The target is an RNA polymerase sigma subunit from Myxococcota, or possibly one domain of it.

Target sequence: MSSPQNVRELLSAELPKLYAFAYQMCGSRKDAARFVEELCAHVARLDETKLLNDGDPGRALLGMMARNMEESLGRRSEHTFESLDNILRSDITRPIDLNSQGMSDDPTQIHVMMWELKRTCLTSVLGCLPPGVRLSFVLTDLAGLSPAEAAEMLGIKESAYRVRLTRARKRIEDYLAPRCFHVDRENPCTCSGRLMIALDAGFVKPPARSDDIPHEPHDAKGSQRDVGSLYRGLPRVKQPDVEIERLISTAGG

Starting minibinder: MSFKEELEELRRKVIRVVREHLSEVREEDVDRLFRRMLKVYEEDEHLVKLAFIVLAFVLKQIEKHPEEKEYLKKKLDFDIQNLIRIFEELR

Predicted structure:
């Protein structure tokens, strides 16, 4: 099926991606769900025929949500790089052998647990950026829009968009490059050193050794000079299926 | 167990350590920090989870290394005072 036949089909295809995008922008499942709900309410008031006949209806939905998020989130970052670093204290972590601590011998299970820990840290780093600057990184480096496409979506000059994007990349890189083991293996902050605490605290649960493990184990390994690849290597955050169906029913009639 | 329940359990563990030793941190400061963390969690989930990990780490170290308890207790006091300052500045 190359084109949606109705709003229900469009939303079914797009809401999971839109929720993940909103989560990356706001760092909160509650707020991400609110932005998606606001989008669905807006869509219910639109002319269905115009939306479905758009050359790229999914892009149109993203644009509506991105503009609403930029307006709604304001100009201040959630927290500063200084505050985040003071909490993380990257230079005090140490690698540990997860097998010696009773962890699974299965590298796929270890990677799943590490993804949740990585998500917590990497999403906090996005929260250090002002929303407009953060939006450029998320639209281009995570969602794959060219600077020209994203600038058009936001109604700004491409040159202004490129300035935002360069600033976002530099700030994230300046923070992670001397700290994160995933960027440089000689760096002090390691996820294995924190994983045991996260397991003990219930943030991360070992997956069963059955079908609960993702079929597509992956990790952006090695020296990572493109910090966007760290974010793209994480599984997307998902909204519960029941909530997705509720939103589709409300918006699609 | 919900994260709010995990926070409450962590608060109780921190309070127990503060009571057992002559801490420079008061119990009311710990309670205030945890109420603030719970409030901030609604808007900044990940920052609060990271703060949780810092405190849980020190408590785990106290448990594993009773011979270093005096030093680790001072570290816990520092971490609590540091977190209070950070979370107060968020508003």
């Amino acid at each position: 099926m190359s084109s949606p036949q109705n709003v229900r089909e469009l939303l079914s295809a797009e809401l999971p991606k839109l929720y993940a995008f909103a989560y990356q922008m706001c760092g909160s499942r509650k707020d991400a769900a609110r932005f998606v709900e606001e989008l669905c309410a807006h869509v219910a008031r639109l002319d269905e025929t115009k939306l479905l006949n758009d050359g790229d209806p999914g892009r149109a939905l993203l644009g509506m949500m991105a503009r609403n998020m930029e307006e709604s989130l304001g100009r201040r970052s959630e927290h500063t790089f200084e505050s985040l670093d003071n909490i993380l204290r990257s230079d005090i972590t140490r690698p540990i052998d997860l097998n010696s601590q009773g962890m699974s011998d299965d590298p796929t299970q270890i990677h799943v647990m590490m993804w949740e820990l990585k998500r917590t840290c990497l999403t906090s780093v996005l929260g250090c950026l002002p929303p407009g600057v953060r939006l450029s990184f998320v639209l281009t480096d995570l969602a794959g829009l060219s600077p020209a496409e994203a600038a058009e979506m936001l109604g700004i000059k491409e040159s202004a968009y490129r300035v935002r994007l360069t600033r976002a990349r530099k700030r994230i890189e300046d923070y992670l490059a001397p700290r994160c083991f995933h960027v440089d293996r000689e760096n002090p902050c390691t996820c294995s050193g924190r994983l045991m605490i996260a397991l003990d605290a219930g943030f991360v649960k070992p997956p069963a050794r059955s079908d609960d493990i993702p079929h597509e184990p992956h990790d952006a390994k090695g020296s990572q000079r493109d910090v966007g690849s760290l974010y793209r290597g994480l599984p997307r955050v998902k909204q519960p299926d029941v909530e997705i169906e509720r939103l589709i029913s409300t918006a699609g009639g | 167990m919900s994260f709010k329940e995990e926070l409450e359990e962590l608060r109780r563990k921190v309070i127990r350590v503060v009571r057992e030793h002559l801490s420079e941190v008061r119990e009311e400061d710990v309670d205030r920090l945890f109420r603030r963390m719970l409030k901030v969690y609604e808007e900044d989930e990940h920052l609060v989870k990271l703060a949780f990990i810092v405190l849980a780490f020190v408590l785990k170290q106290i448990e594993k290394h009773p011979e270093e308890k005096e030093y680790l207790k001072k570290k816990l006091d520092f971490d609590i005072q540091n977190l209070i300052r950070i979370f107060e500045e968020l508003r």

Every structure and outcome here comes from computational prediction, and none has been measured in an assay.

The first design makes the edit N82E in the binder's fourth helix, where the asparagine only grazes the target's N86. It scores below the parent sequence, meaning the best design so far, and the edit is dropped. The glutamate grazes N86 too, and the binder's A56 gains a contact with the target's I197. The added negative charge may be unwelcome, but the contacts do not explain the decline.

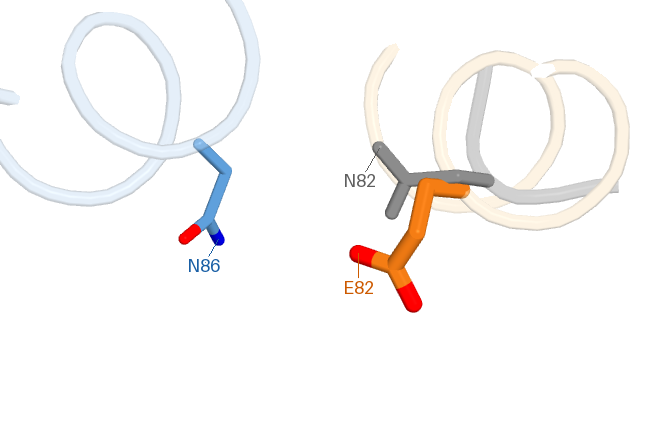
N82E beside the target's N86, with the old side chain in gray, the new one in orange and target residues in blue. Throughout, dashed lines are the polar contacts of just the one model drawn; the discussion ignores those that don't recur across predictions.

Next comes I53V, in the third helix, where the isoleucine rests against the target's I197 and F203. The edit is predicted to be deleterious and is not kept. The model can no longer place the binder reliably, so there are no new contacts to read. Valine is one carbon shorter, and that extra reach probably matters for spanning these two hydrophobic side chains.

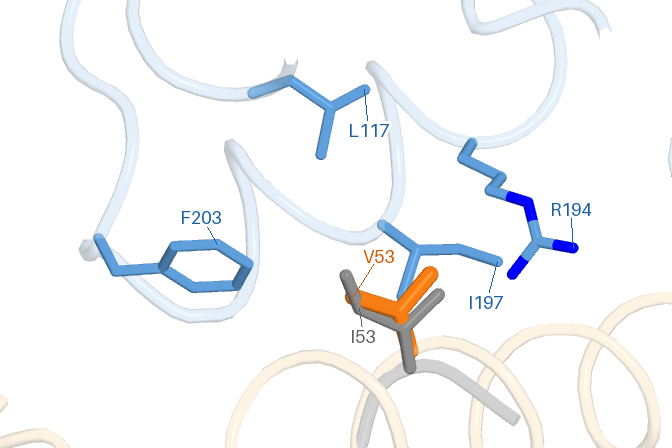
I53V with the target's L117, R194, I197 and F203.

H46T changes a residue near the start of the same helix. The histidine hydrogen-bonds to the target's Y23 and lies against Y23, G27, T120 and T123. This design scores above the parent sequence, and T46 is carried forward.

The threonine gives up Y23, keeps the other three neighbors and adds S124, while its backbone forms a hydrogen bond with the backbone of G27. Elsewhere, the binder's L50 reaches the target's C121, its F57 reaches I92, and its N82 hydrogen-bonds to the backbone of N86. A smaller side chain plausibly lets the helix settle more snugly, which could be worth more than the histidine's hydrogen bond.

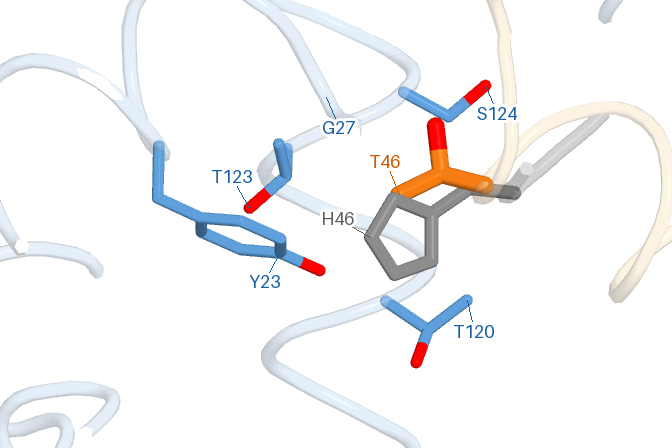
H46T among the target's Y23, G27, T120, T123 and S124.

The following design combines E6W, A56L and I86W. In the parent sequence, E6 touches the target's A201, A56 brushes I197, and I86 sits against S83 and I87. By the model, the result is far less likely to bind, and all three edits are discarded. No dependable arrangement of the two proteins emerges. Each edit adds bulk, so crowding is a reasonable guess, but the blame cannot be assigned to any one of them.

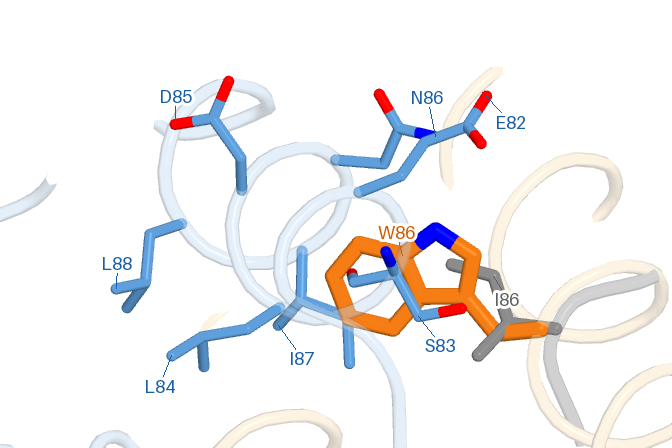
I86W overlaid on the parent's pose, with the target's residues E82 through L88.

I86L alters one of those positions on its own, replacing the isoleucine that meets the target's S83 and I87 with its isomer. The design scores far below the parent sequence, which stays in place. The model loses confidence in where the binder sits. Leucine has the same size and similar hydrophobicity, but it branches one carbon farther from the backbone, so this spot seems to depend on the exact shape of the side chain.

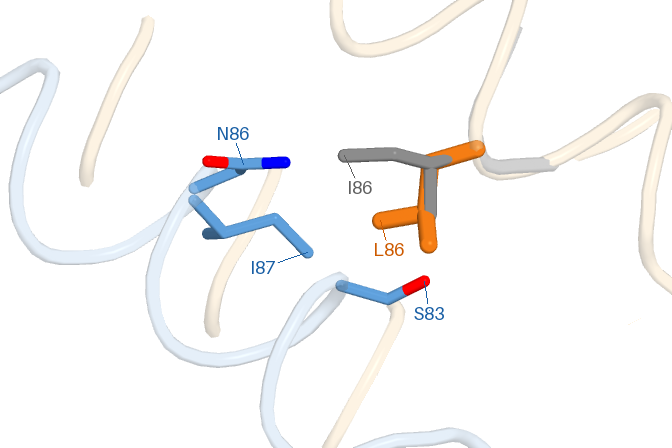
I86L overlaid on the parent's pose, near the target's S83, N86 and I87.

E45K reverses a charge at the start of the third helix. The glutamate forms a salt bridge with the target's R29, hydrogen-bonds to that residue's backbone and touches S28, and its own backbone bonds to that of G27. The edit is predicted to be strongly deleterious and is rejected. The binder's position becomes uncertain. A lysine cannot accept hydrogen bonds as the carboxylate does, and it would bring a positive charge toward R29 and K30, probably turning attraction into repulsion.

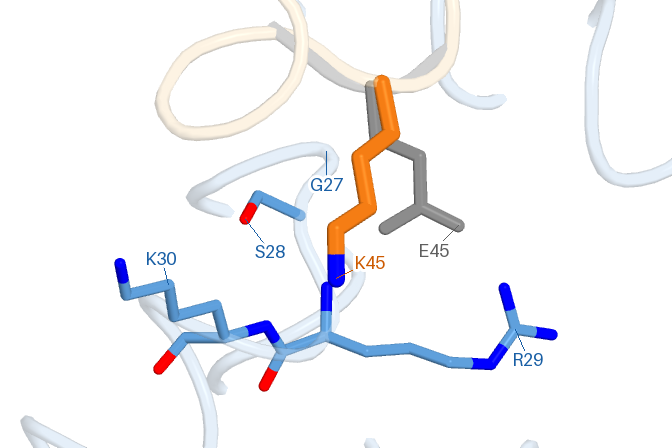
E45K overlaid on the parent's pose, beside the target's G27, S28, R29 and K30.

With L50Y, the residue edited is a leucine nestled against the target's L88, T120 and C121. The model makes this design much less likely to bind, so the leucine stays. It offers no trustworthy structure for the complex. The likely trouble is that a rigid ring tipped with a hydroxyl is too long and too polar for a space that leucine already fills.

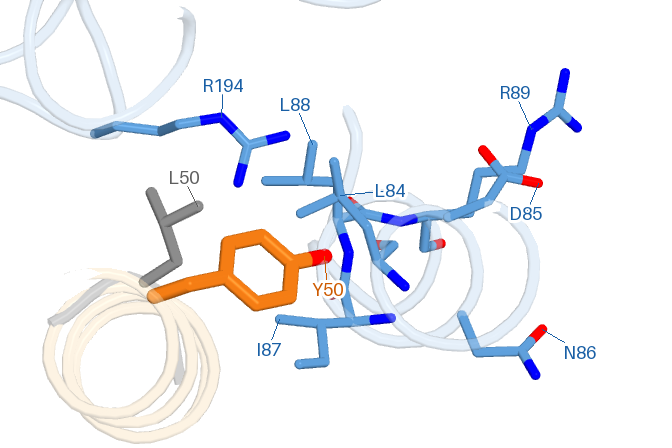
L50Y overlaid on the parent's pose, with the target's L84 through R89 and R194.

R91D changes the binder's C-terminal residue, an arginine that lies along the target's R76 and makes a salt bridge with E78. The design scores below the parent sequence and is set aside. The aspartate makes no lasting contact with the target. It is probably too short to lie along R76, and it carries the same charge as E78, so even a residue at the end of the chain appears to contribute.

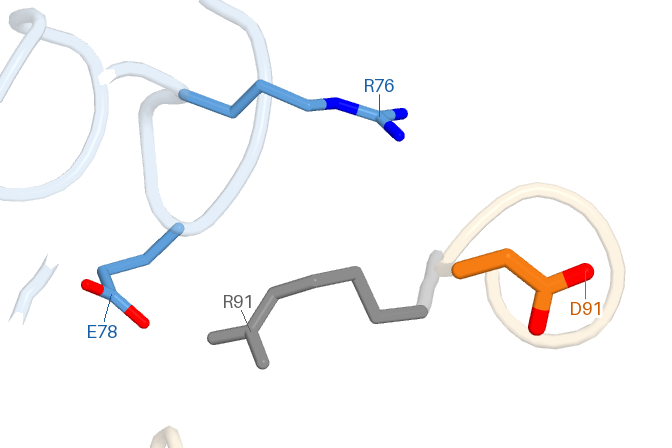
R91D with the target's R76 and E78.

Back in the third helix, F52M replaces a phenylalanine that leans on the target's A201. This edit is predicted to be beneficial, and the design becomes the parent sequence.

The methionine itself has no consistent partner on the target, but the contacts around it change. The binder's A56 now meets the target's F203, its F57 meets R194 and its K60 meets A201. Meanwhile, the binder's K49 loses T120 and F203, and its I53 also loses F203. Trading a stiff ring for a flexible chain may let the helix sit more comfortably, though this mix of gains and losses does not settle the reason.

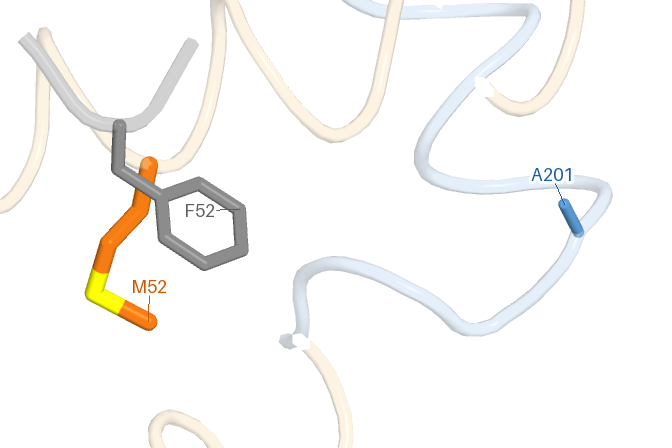
F52M next to the target's A201.

K49F, F57Y and N82E then arrive together. The binder's K49 sits close to the like-charged R29 of the target, F57 lies against G193, R194 and I197, and N82 hydrogen-bonds to the backbone of N86. The combination scores far below the parent sequence, and none of it is retained. The model cannot settle on a binding position. Removing the repulsion at position 49 might seem helpful, but any such effect is hidden among three simultaneous edits.

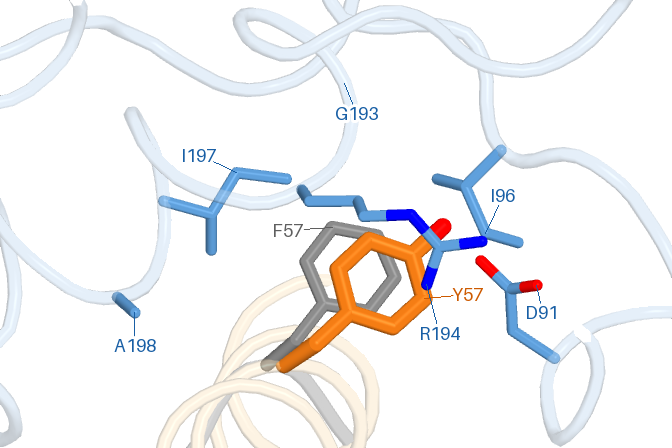
F57Y overlaid on the parent's pose, among the target's D91, I96, G193, R194, I197 and A198.

N82E is now tried alone on the same parent sequence, where the asparagine has its hydrogen bond to the backbone of the target's N86. By the model, the design is far less likely to bind, and N82 remains. Again, no reliable placement is found.

Asparagine's amide can donate a hydrogen bond to a backbone carbonyl, while a charged glutamate cannot, which may be why the penalty is larger than in the first design. The edit hurt before that bond existed, though, so charge or length may also count. N82E is enough to account for the preceding result, leaving K49F and F57Y unjudged.

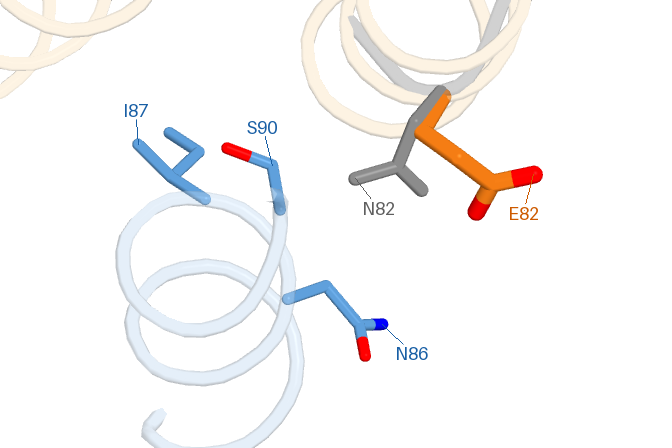
N82E overlaid on the parent's pose, near the target's N86, I87 and S90.

Another design brings together L10F, V54A and F57Y. The binder's L10, in the first helix, has no regular contact with the target. Its V54 lightly touches the target's I87, S90 and R194, and its F57 rests on G193, R194 and I197. The design scores above the parent sequence, and all three edits are carried forward.

The binder shifts on the target. F10 grazes the target's F203, A54 grazes only I87, and Y57 lies against I92 and I197. The binder's I53 picks up A198 and regains F203, and its K13 hydrogen-bonds to the backbone of A201. In exchange, the binder's K60 leaves I197 and A201, and its Y71 loses a hydrogen bond to the backbone of T93. A smaller residue at 54 could make room for the shift while the rings adjust around it, but the credit belongs to the three edits as a set.

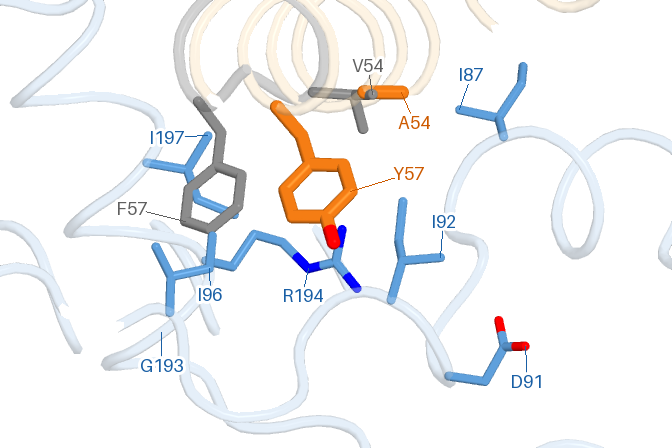
F57Y and V54A with the target's I87, D91, I92, I96, G193, R194 and I197.

I86A shortens the binder's isoleucine, still in contact with the target's S83 and I87, to a single methyl group. The prediction is strongly deleterious, so the parent sequence is unchanged. The binder no longer has a well-defined position, and alanine presumably leaves a gap. With leucine also disfavored, and tryptophan present in a design that scored poorly, this position seems to need both the volume and the shape of isoleucine.

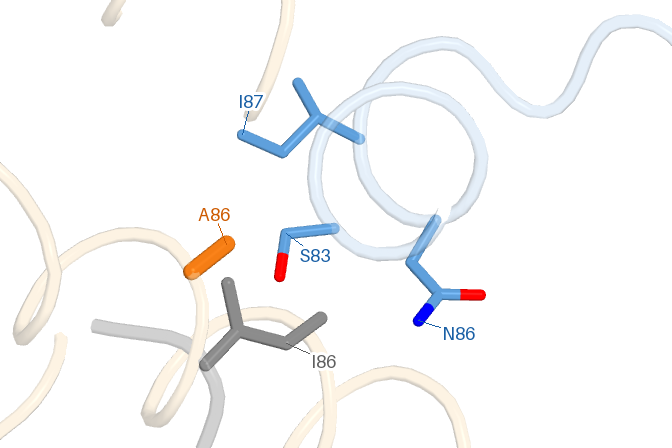
I86A beside the target's S83, N86 and I87.

A51L enlarges a third-helix alanine that only just reaches the target's I87. This design scores far below the parent sequence and is not adopted. The leucine does make fuller contact with I87, but the binder's I86 loses its own contact there and meets the target's N86 instead. The binder's K75 also moves away from the like-charged R89. The leucine appears to displace I86 from a better fit, so adding one hydrophobic contact can cost a more valuable one.

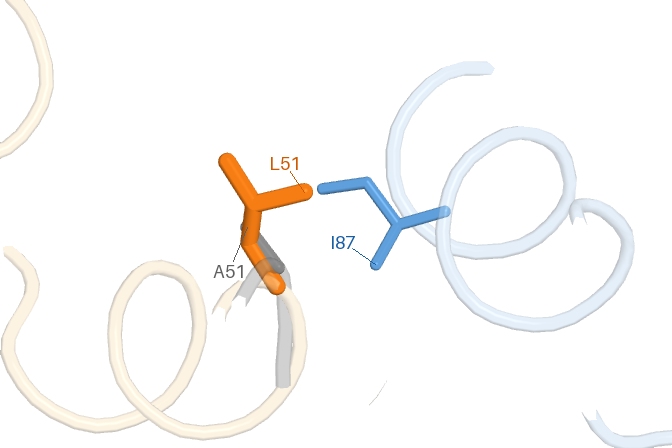
A51L against the target's I87.

E6Q, I62L and N82E make up the next design. In the parent sequence, E6 brushes the target's F203 and K205, I62 has no persistent target contact, and N82 skims N86. The model rates the design far less likely to bind, and the edits are left behind. It gives no convincing placement for the binder. N82E is the natural suspect after two poor showings alone, but it has not been isolated on this parent, and the other edits could contribute.

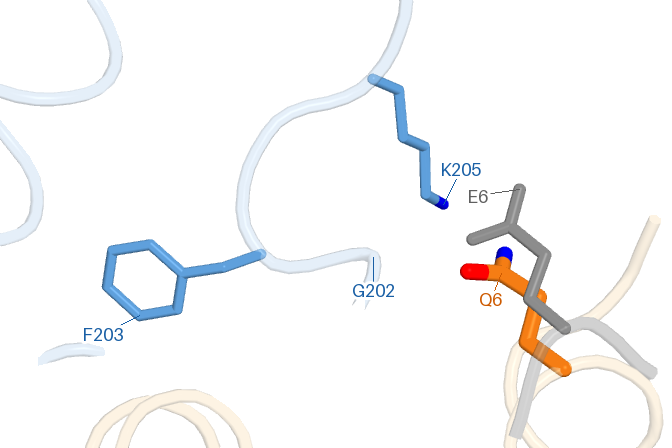
E6Q near the target's G202, F203 and K205.

The best design overall carries L10F, H46T, F52M, V54A and F57Y. It scores far above the starting minibinder, and the model is confident in its interface.

Final sequence: MSFKEELEEFRRKVIRVVREHLSEVREEDVDRLFRRMLKVYEEDETLVKLAMIALAYVLKQIEKHPEEKEYLKKKLDFDIQNLIRIFEELR

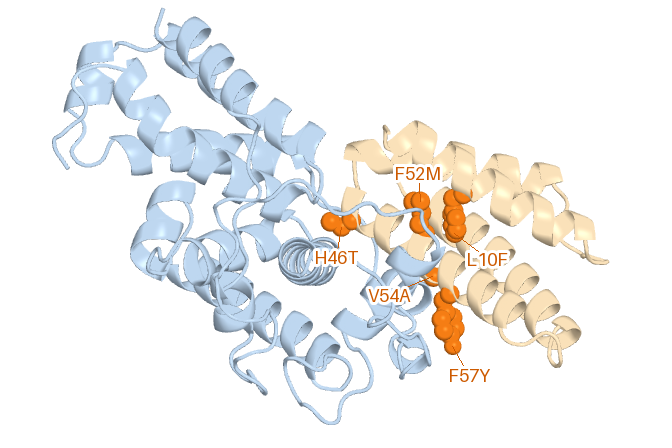
The whole final complex, with the target in pale blue, the binder in pale orange and the side chains that differ from the start as orange spheres.

Against this target, the predictions favor a closely fitted, mostly hydrophobic core on the binder's third and fourth helices. Leucine at 50 meets the target's L88 and T120, and isoleucine at 53 meets R194, I197, A198 and F203. Isoleucine at 86 sits on the target's S83 and I87, and the binder's L47, L83 and F87 also gather around I87. The model prefers a compact threonine at 46, an alanine at 51 and a flexible methionine at 52, which touches the target's F203 in the final complex. Y57, against the target's I92 and I197, is supported only together with F10 and A54.

Around that core, the predictions favor an acidic residue at 45 for the target's R29, a neutral asparagine at 82 and an arginine at 91 beside the target's R76. The binder's E42, K60 and D79 form modelled salt bridges with the target's K30, D200 and R89, respectively, though none was tested by an edit. The changes to avoid, by the model, are extra bulk at 50 or 51, a shorter side chain at 53, any of the tested replacements for I86, a positive charge at 45 and a negative charge at 82 or 91.